# Designing a minibinder against a Pseudomonas phage tail protein

The site on this Pseudomonas phage tail protein mixes two kinds of chemistry. A helical stretch sets acidic side chains among tryptophans, while the neighboring sheet intersperses polar and hydrophobic groups. A binder has to cover the greasy patches without leaving buried polar atoms unpaired.

Target sequence, possibly one domain of the protein: MVDSRAAMTSSAHICYNSKRFSLTLSDIAKHLRENSSWHVSVTEWSGYGTVVPQLLVQTPIPFLIQIEDDPDWVPGEIQEIIEWEDLDPNSDIAQRIAQCDARLAVQSTTTDQVINDGSSITVSTLGTAIDPSNFEISDVLIVLCRKIEGVIHDCVNGGVTVR

Starting minibinder, 74 residues: MPRLVVEILRVSPRTYQVVARDADTGEVKGAGFVYFPEDVAPNLSEEAREALAERRPVTVVVTAEEVAVPPRRR

The two are predicted to dock like this:
Amino acid sequence: MVDSRAAMTSSAHICYNSKRFSLTLSDIAKHLRENSSWHVSVTEWSGYGTVVPQLLVQTPIPFLIQIEDDPDWVPGEIQEIIEWEDLDPNSDIAQRIAQCDARLAVQSTTTDQVINDGSSITVSTLGTAIDPSNFEISDVLIVLCRKIEGVIHDCVNGGVTVR
Amino acid sequence: MPRLVVEILRVSPRTYQVVARDADTGEVKGAGFVYFPEDVAPNLSEEAREALAERRPVTVVVTAEEVAVPPRRR
């Protein structure tokens, strides 16, 4: 039986209420450095006209963390998770989603095989299940998630949970 | 003209995860999230759009000219 965390994600969002919990990439980097031995550095994604600061976490399966808090986009999309994942709108978890207006976006940068035969190249890290034994950052992120009362959206498998 | 291999996955109702790699070396040139997949892959086929709508990953090869267009405002 596949471990649910192994099937969960090359991508997850941790949704939270920015009115109650102030969170910066510096705060996240400090938390990660204090609770793990991994190197954490700041990088940027500047592709396609947008510059987005990110943390690069050097684990055996490296991953990126960014904060998404655009008030014109993010709160509305978080509310749409209820319908998107077919949640009971009267459930406790839907009520917690209703309070969220920002999120941490976490994605793996794991490289699949690259095939270059002059006609196509395929590299895939998206939608790939991560071996649970290699995804130890989840425990550290769970501690952070509890501190900010966050709601975890597993973007690959569709699960919505609180820890 | 550098080519990029861009993988796209719809991860929430209106947000797409993107990883872009150099087609020759495999080096990650960018990774992040976009609100409009056409900002990173302007000529997606109907089949690719359907795959994204069904939360299936799409991989495309693009050139720097195809992805130099600024993100559209929606």

All structures and outcomes here are model predictions, untested by experiment. Each mutant is built on and compared with the reference, the best design up to that point.

## The binder's central strands and adjoining loop

The first mutant combines Y35F and P70A, and its predicted affinity is higher. Binder loop residue 35 packs on target W73 with or without its hydroxyl, and binder T15 and F33 now join it there. Position 70, also in a loop, has no steady contact either way. Fuller coverage of the indole may explain the gain, but neither change can be credited alone. Both enter the reference.

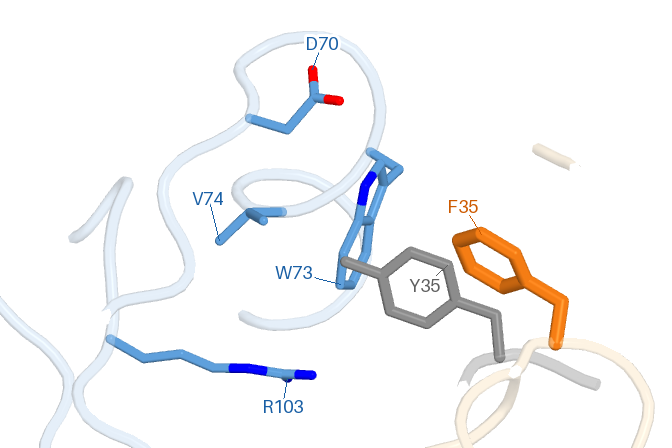
Y35F near target D70, W73, V74 and R103, with the old side chain gray, the new one orange and target residues blue. These views use one predicted model apiece and draw its polar contacts as dashes; a bond that most other predictions lack is treated as absent in the text.

R3P, G30V and F35Y together are expected to hurt. In the binder's third strand, V30 packs on target W45 and Y48, where glycine only grazed W45 and Q54. Proline in the first strand gives up a faint contact with target N116. Binder Y35 stays on target W73, but binder T15 and F33 leave it. Added packing at position 30 is not enough, and the reference stands.

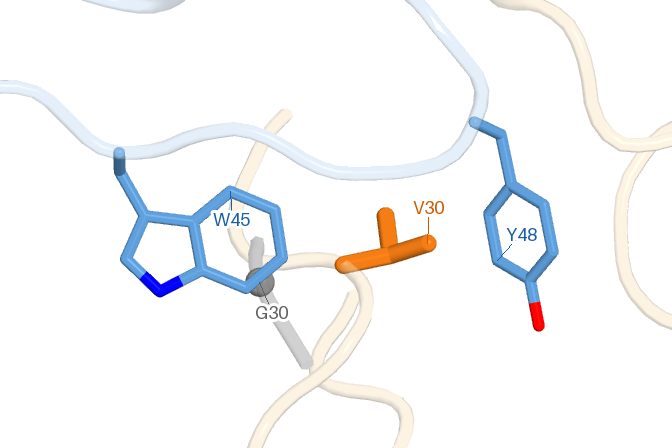
G30V beside target W45 and Y48, with the old binder laid onto the new pose.

With Q17V, V18R and K29R, predicted affinity is much lower. In the binder's second strand, V17 still packs on target Q107 but cannot hydrogen-bond to it as glutamine does. Binder residue 18 moves from target W45 to Y48, while residue 29, in the third strand, still only brushes W45. Losing the amide partner is one plausible cause, though the changes are not separated.

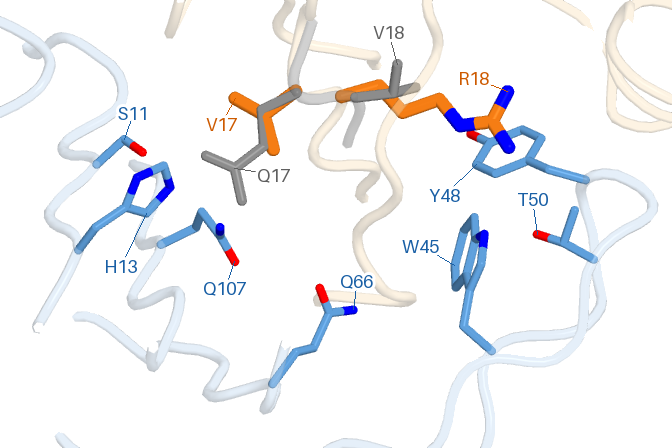
Q17V and V18R among target residues including W45, Y48, Q66 and Q107.

## The first hairpin and its neighbors

The pair V11A and R14F is expected to hurt badly. In the reference, binder V11, in the first strand, packs on target H13 and C155, and the loop residue R14 forms salt bridges with target E77 and E80. The mutant has no reliable pose, so its contacts are unknown. Alanine offers less packing surface and phenylalanine cannot pair with an acid; either could matter.

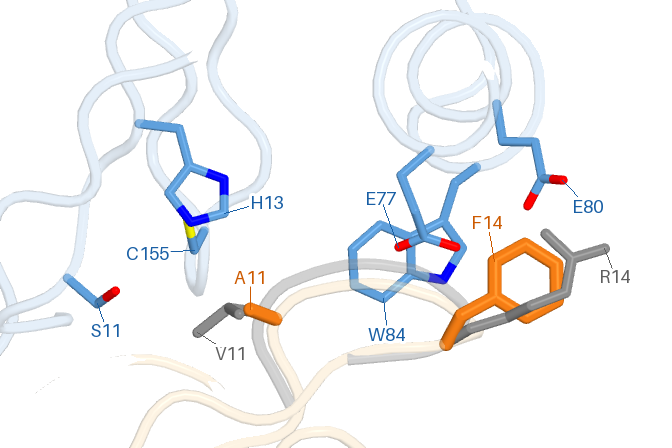
R14F and V11A, laid onto the earlier pose, near target H13, E77, E80 and C155.

S12A alone gives much lower predicted affinity. Binder S12 ends the first strand and hydrogen-bonds to target E77. With alanine there, the binder cannot be placed with confidence. Only a hydroxyl has been removed, which suggests that its bond to the carboxylate helps position the hairpin.

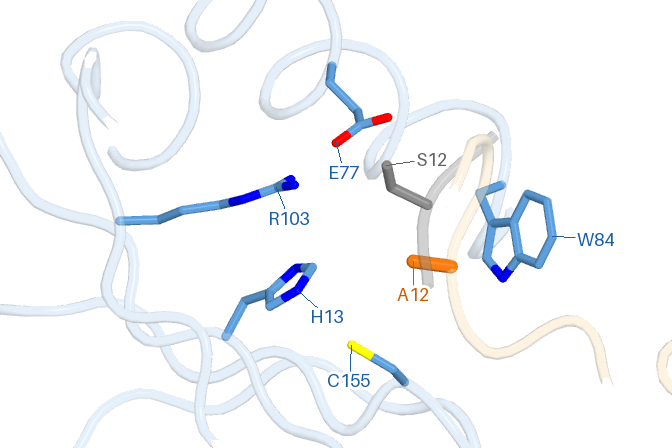
S12A near target H13, E77, W84 and R103.

For E7R with S12V, predicted affinity is again far lower, and the pose is uncertain. The first change reverses the charge of a first-strand residue that packs on target L126. The second replaces the hydrogen-bond donor to target E77 with a branched hydrocarbon. That loss could suffice, so little can be concluded about binder R7.

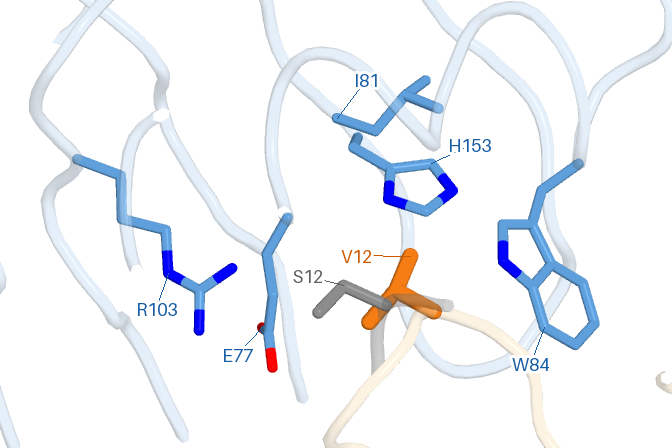
S12V near target E77, I81, W84, R103 and H153.

Combining I8F, R14H and V19R is expected to hurt greatly, and no dependable pose emerges. In the reference, binder I8, in the first strand, grazes target L126, and V19, in the second, packs on target Q107. Both become bulkier. Histidine, shorter than arginine and mostly neutral, is probably a poor partner for target E77 and E80, but its share of the loss is unknown.

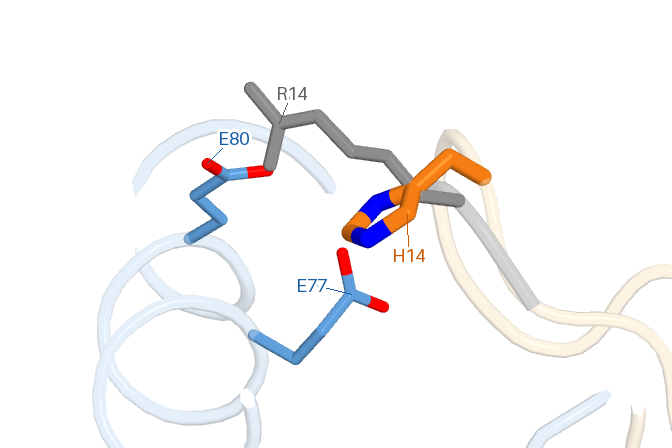
R14H, laid onto the earlier pose, beside target E77 and E80.

R3E with G30A has lower predicted affinity. Binder A30 packs on target W45, E3 lacks the arginine's slight contact with target N116, and binder L4 leaves target Y48. Both enlargements of G30 thus add packing within a poorer design. Glycine may suit this strand better, but each mutant also replaces binder R3.

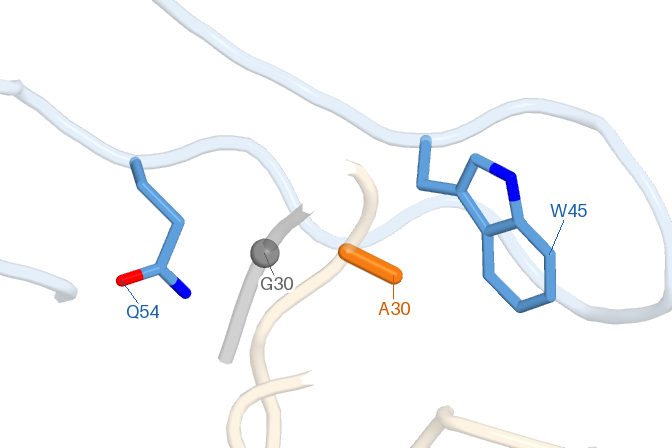
G30A beside target W45 and Q54.

The single change S12E is expected to hurt severely. The serine's hydrogen bond to target E77 gives way to an unresolved binding pose. Glutamate removes the donor and would bring a negative charge toward the target's own, a likely reason for the result.

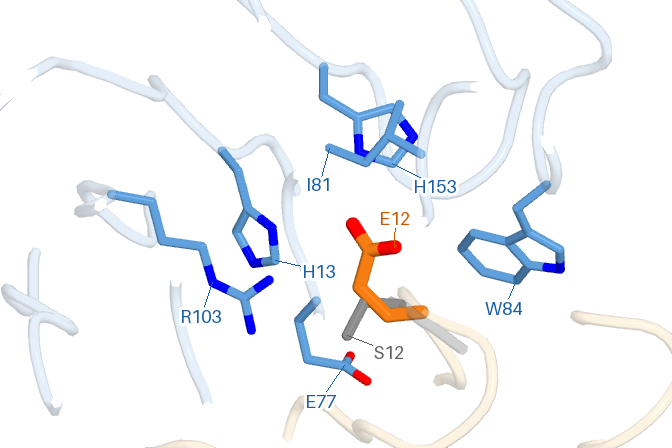
S12E, laid onto the earlier pose, near target E77, I81, W84 and R103.

A mutant carrying S12R, A23I and R72A has far lower predicted affinity and no trustworthy pose. The latter two changes lie in binder loops, where A23 only brushes target V114 and R72 has no steady contact. Arginine at position 12 could in principle pair with target E77, but may be too large and sit too close to target R103. The accompanying changes leave that unproven.

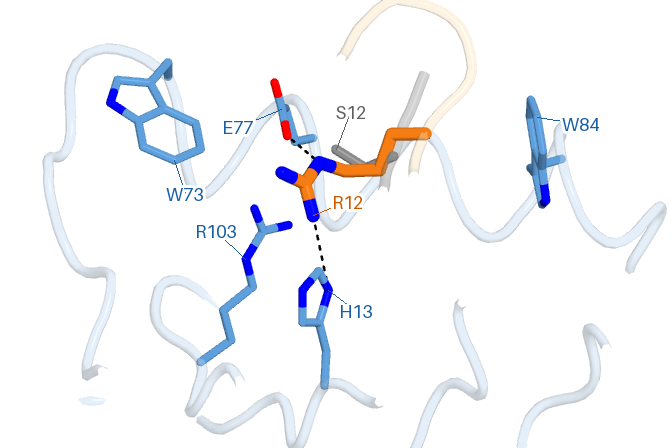
S12R near target H13, W73, E77, W84 and R103.

## The start of the first strand and the binder's loops

L4F alone is expected to help. In the binder's first strand, leucine packs on target Y48, yet phenylalanine has no steady target contact. The pose shifts: binder E7 reaches target T109, binder V28 meets target L64, and binder T15 gains a hydrogen bond to target E77 while losing one to R103. The benefit appears indirect, and the contacts do not reveal its cause. This mutant becomes the reference.

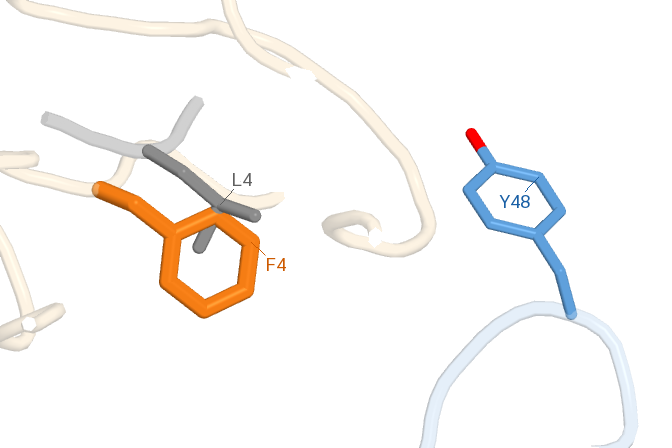
L4F and target Y48.

F35Y with N43D leaves predicted affinity about the same. Either ring at binder position 35 packs on target W73, and loop position 43 stays clear of the target. In a shifted pose, binder S12 gains a hydrogen bond to target R103, while binder contacts with target V123 and T109 are lost. These differences may offset each other, and the reference is kept.

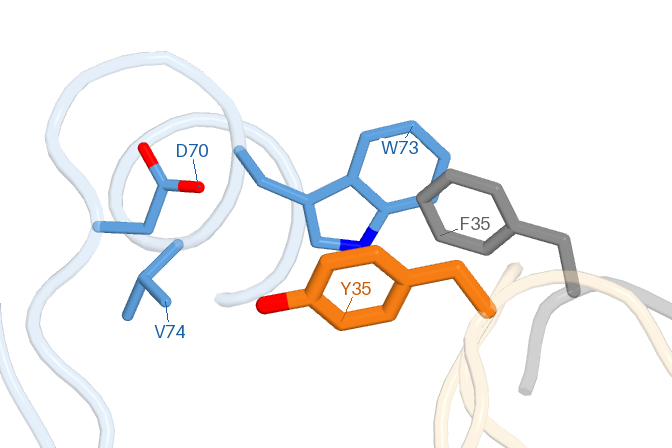
F35Y near target D70, W73 and V74.

With R55T, predicted affinity is much lower. Binder R55 extends from a loop to pack on target W84 and form a salt bridge with target E85. Threonine has neither the reach nor the charge, and the mutant has no well-defined pose. Arginine probably fits because one side chain serves both the ring and the acid.

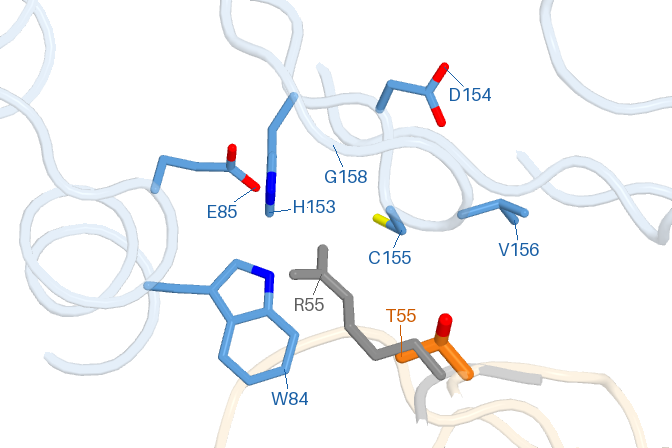
R55T near target W84, E85, C155 and V156.

Together, S12A, F35Y and N43D are expected to hurt. The binder keeps a pose, though a shifted one. Its A12 packs on target E77 without the serine's hydrogen bond, Y35 touches target W73 and E77, and D43 remains out of contact. Since F35Y and N43D were neutral as a pair, the drop points to S12A. Packing on the glutamate seems an incomplete substitute for bonding to it.

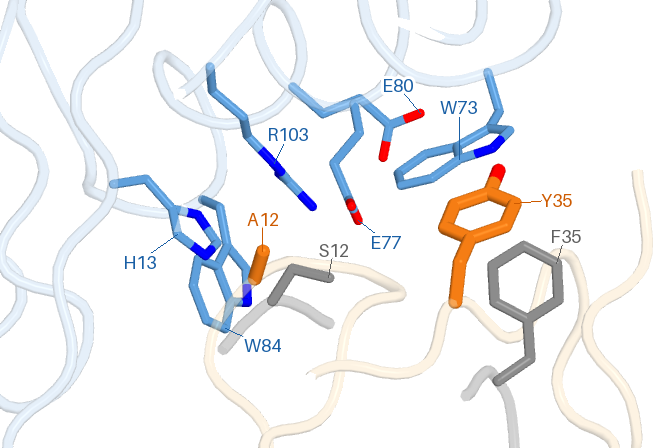
S12A and F35Y near target W73, E77, E80 and R103.

## The binder's third strand and helix

K29V gives far lower predicted affinity. In the current reference, binder K29 packs on target W45 from the third strand, whereas valine makes no steady contact. The pose moves, and binder E66 loses its packing on target G47 and its backbone hydrogen bond to target Y48. Side-chain length may count for more here than hydrophobicity.

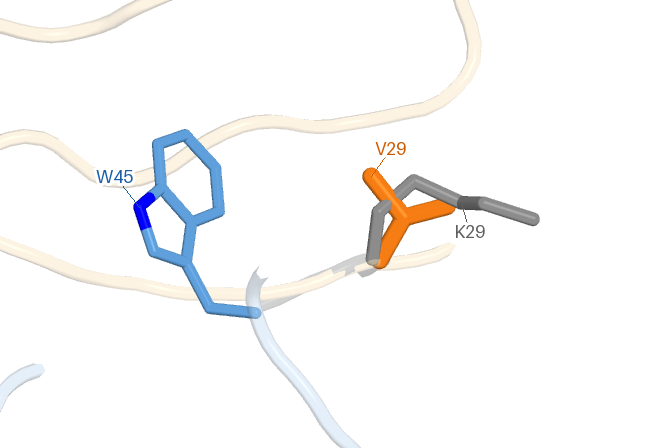
K29V and target W45.

P13F, A48V and T59A are jointly expected to hurt a great deal, and the binder's placement becomes uncertain. In the reference, the hairpin's P13 packs on target E80 and W84, the helix's A48 packs on target I115, and T59, in the fourth strand, grazes target Q113, V114 and I115. Replacing the rigid proline could disturb the turn, but no change is isolated.

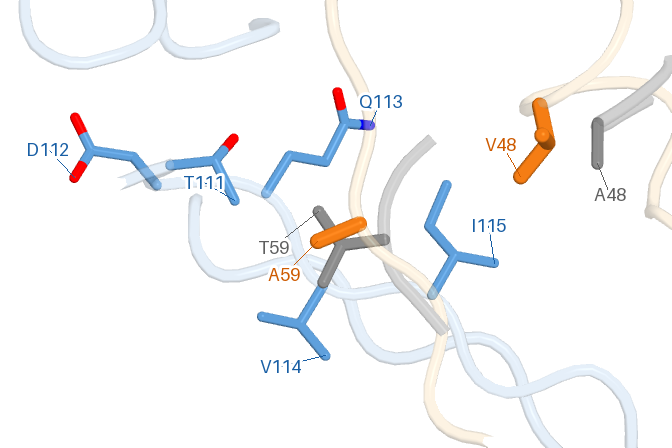
T59A and A48V near the target stretch from T111 to I115.

With F35Y, S45T and A48D, predicted affinity is higher. Binder Y35 keeps the contact with target W73. Binder loop residue 45 and helix residue 48 both lose touch with the target segment around I115. The pose shifts so that binder E7 packs on target L126, and binder S12 and P13 on target E77. A better-seated hairpin may outweigh the lost contacts, though no single change earns the credit. All three are carried forward.

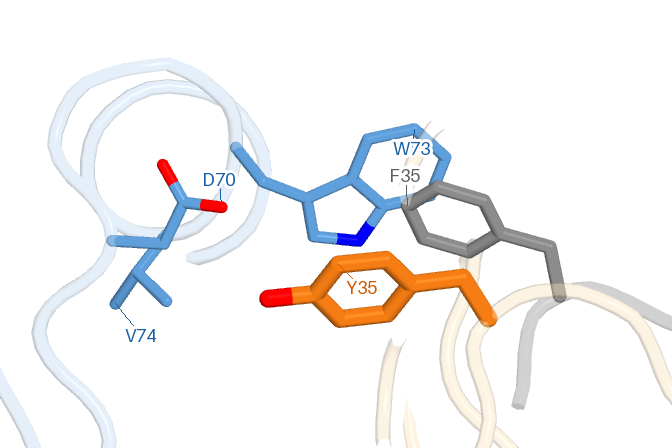
F35Y beside target D70, W73 and V74.

## The interface as a whole

That last mutant is the best design, with a confidently modelled interface and much higher predicted affinity than the start. Its net changes are L4F, S45T, A48D and P70A, since position 35 has returned to tyrosine.

Final sequence: MPRFVVEILRVSPRTYQVVARDADTGEVKGAGFVYFPEDVAPNLTEEDREALAERRPVTVVVTAEEVAVAPRRR

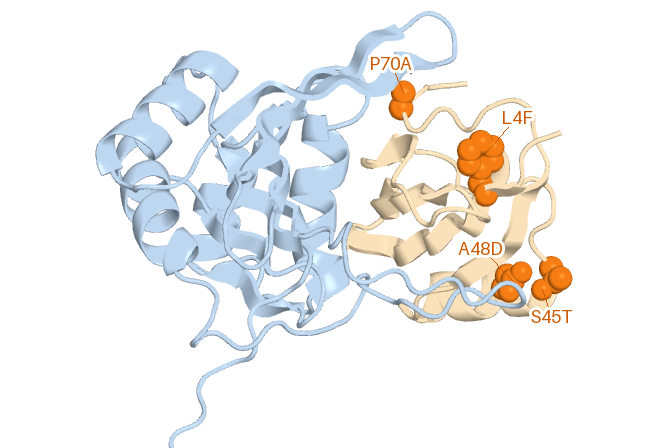
The final complex, with the target pale blue, the binder pale orange and side chains that differ from the start as orange spheres.

The predictions favor a binder that meets the target's acidic helix precisely. The clearest preferences are a small hydroxyl at binder position 12 for target E77, and a long, positive arginine at 55 for target W84 and E85. Binder P13, R14 and T15 complete this patch with packing, a salt bridge to target E80 and hydrogen bonds. Evidence for P13 and R14 comes only from combined changes, and T15 is never varied.

Elsewhere, the predictions favor phenylalanine over leucine at binder position 4 and lysine over valine at 29, although neither is a steady contact in the final pose. Either phenylalanine or tyrosine at 35 covers target W73. More tentatively, they favor keeping binder G30, and binder Q17 against target Q107. They disfavor swapping the polar partners of the acidic helix for hydrocarbons, placing an acid at binder position 12, and adding bulk merely to gain packing.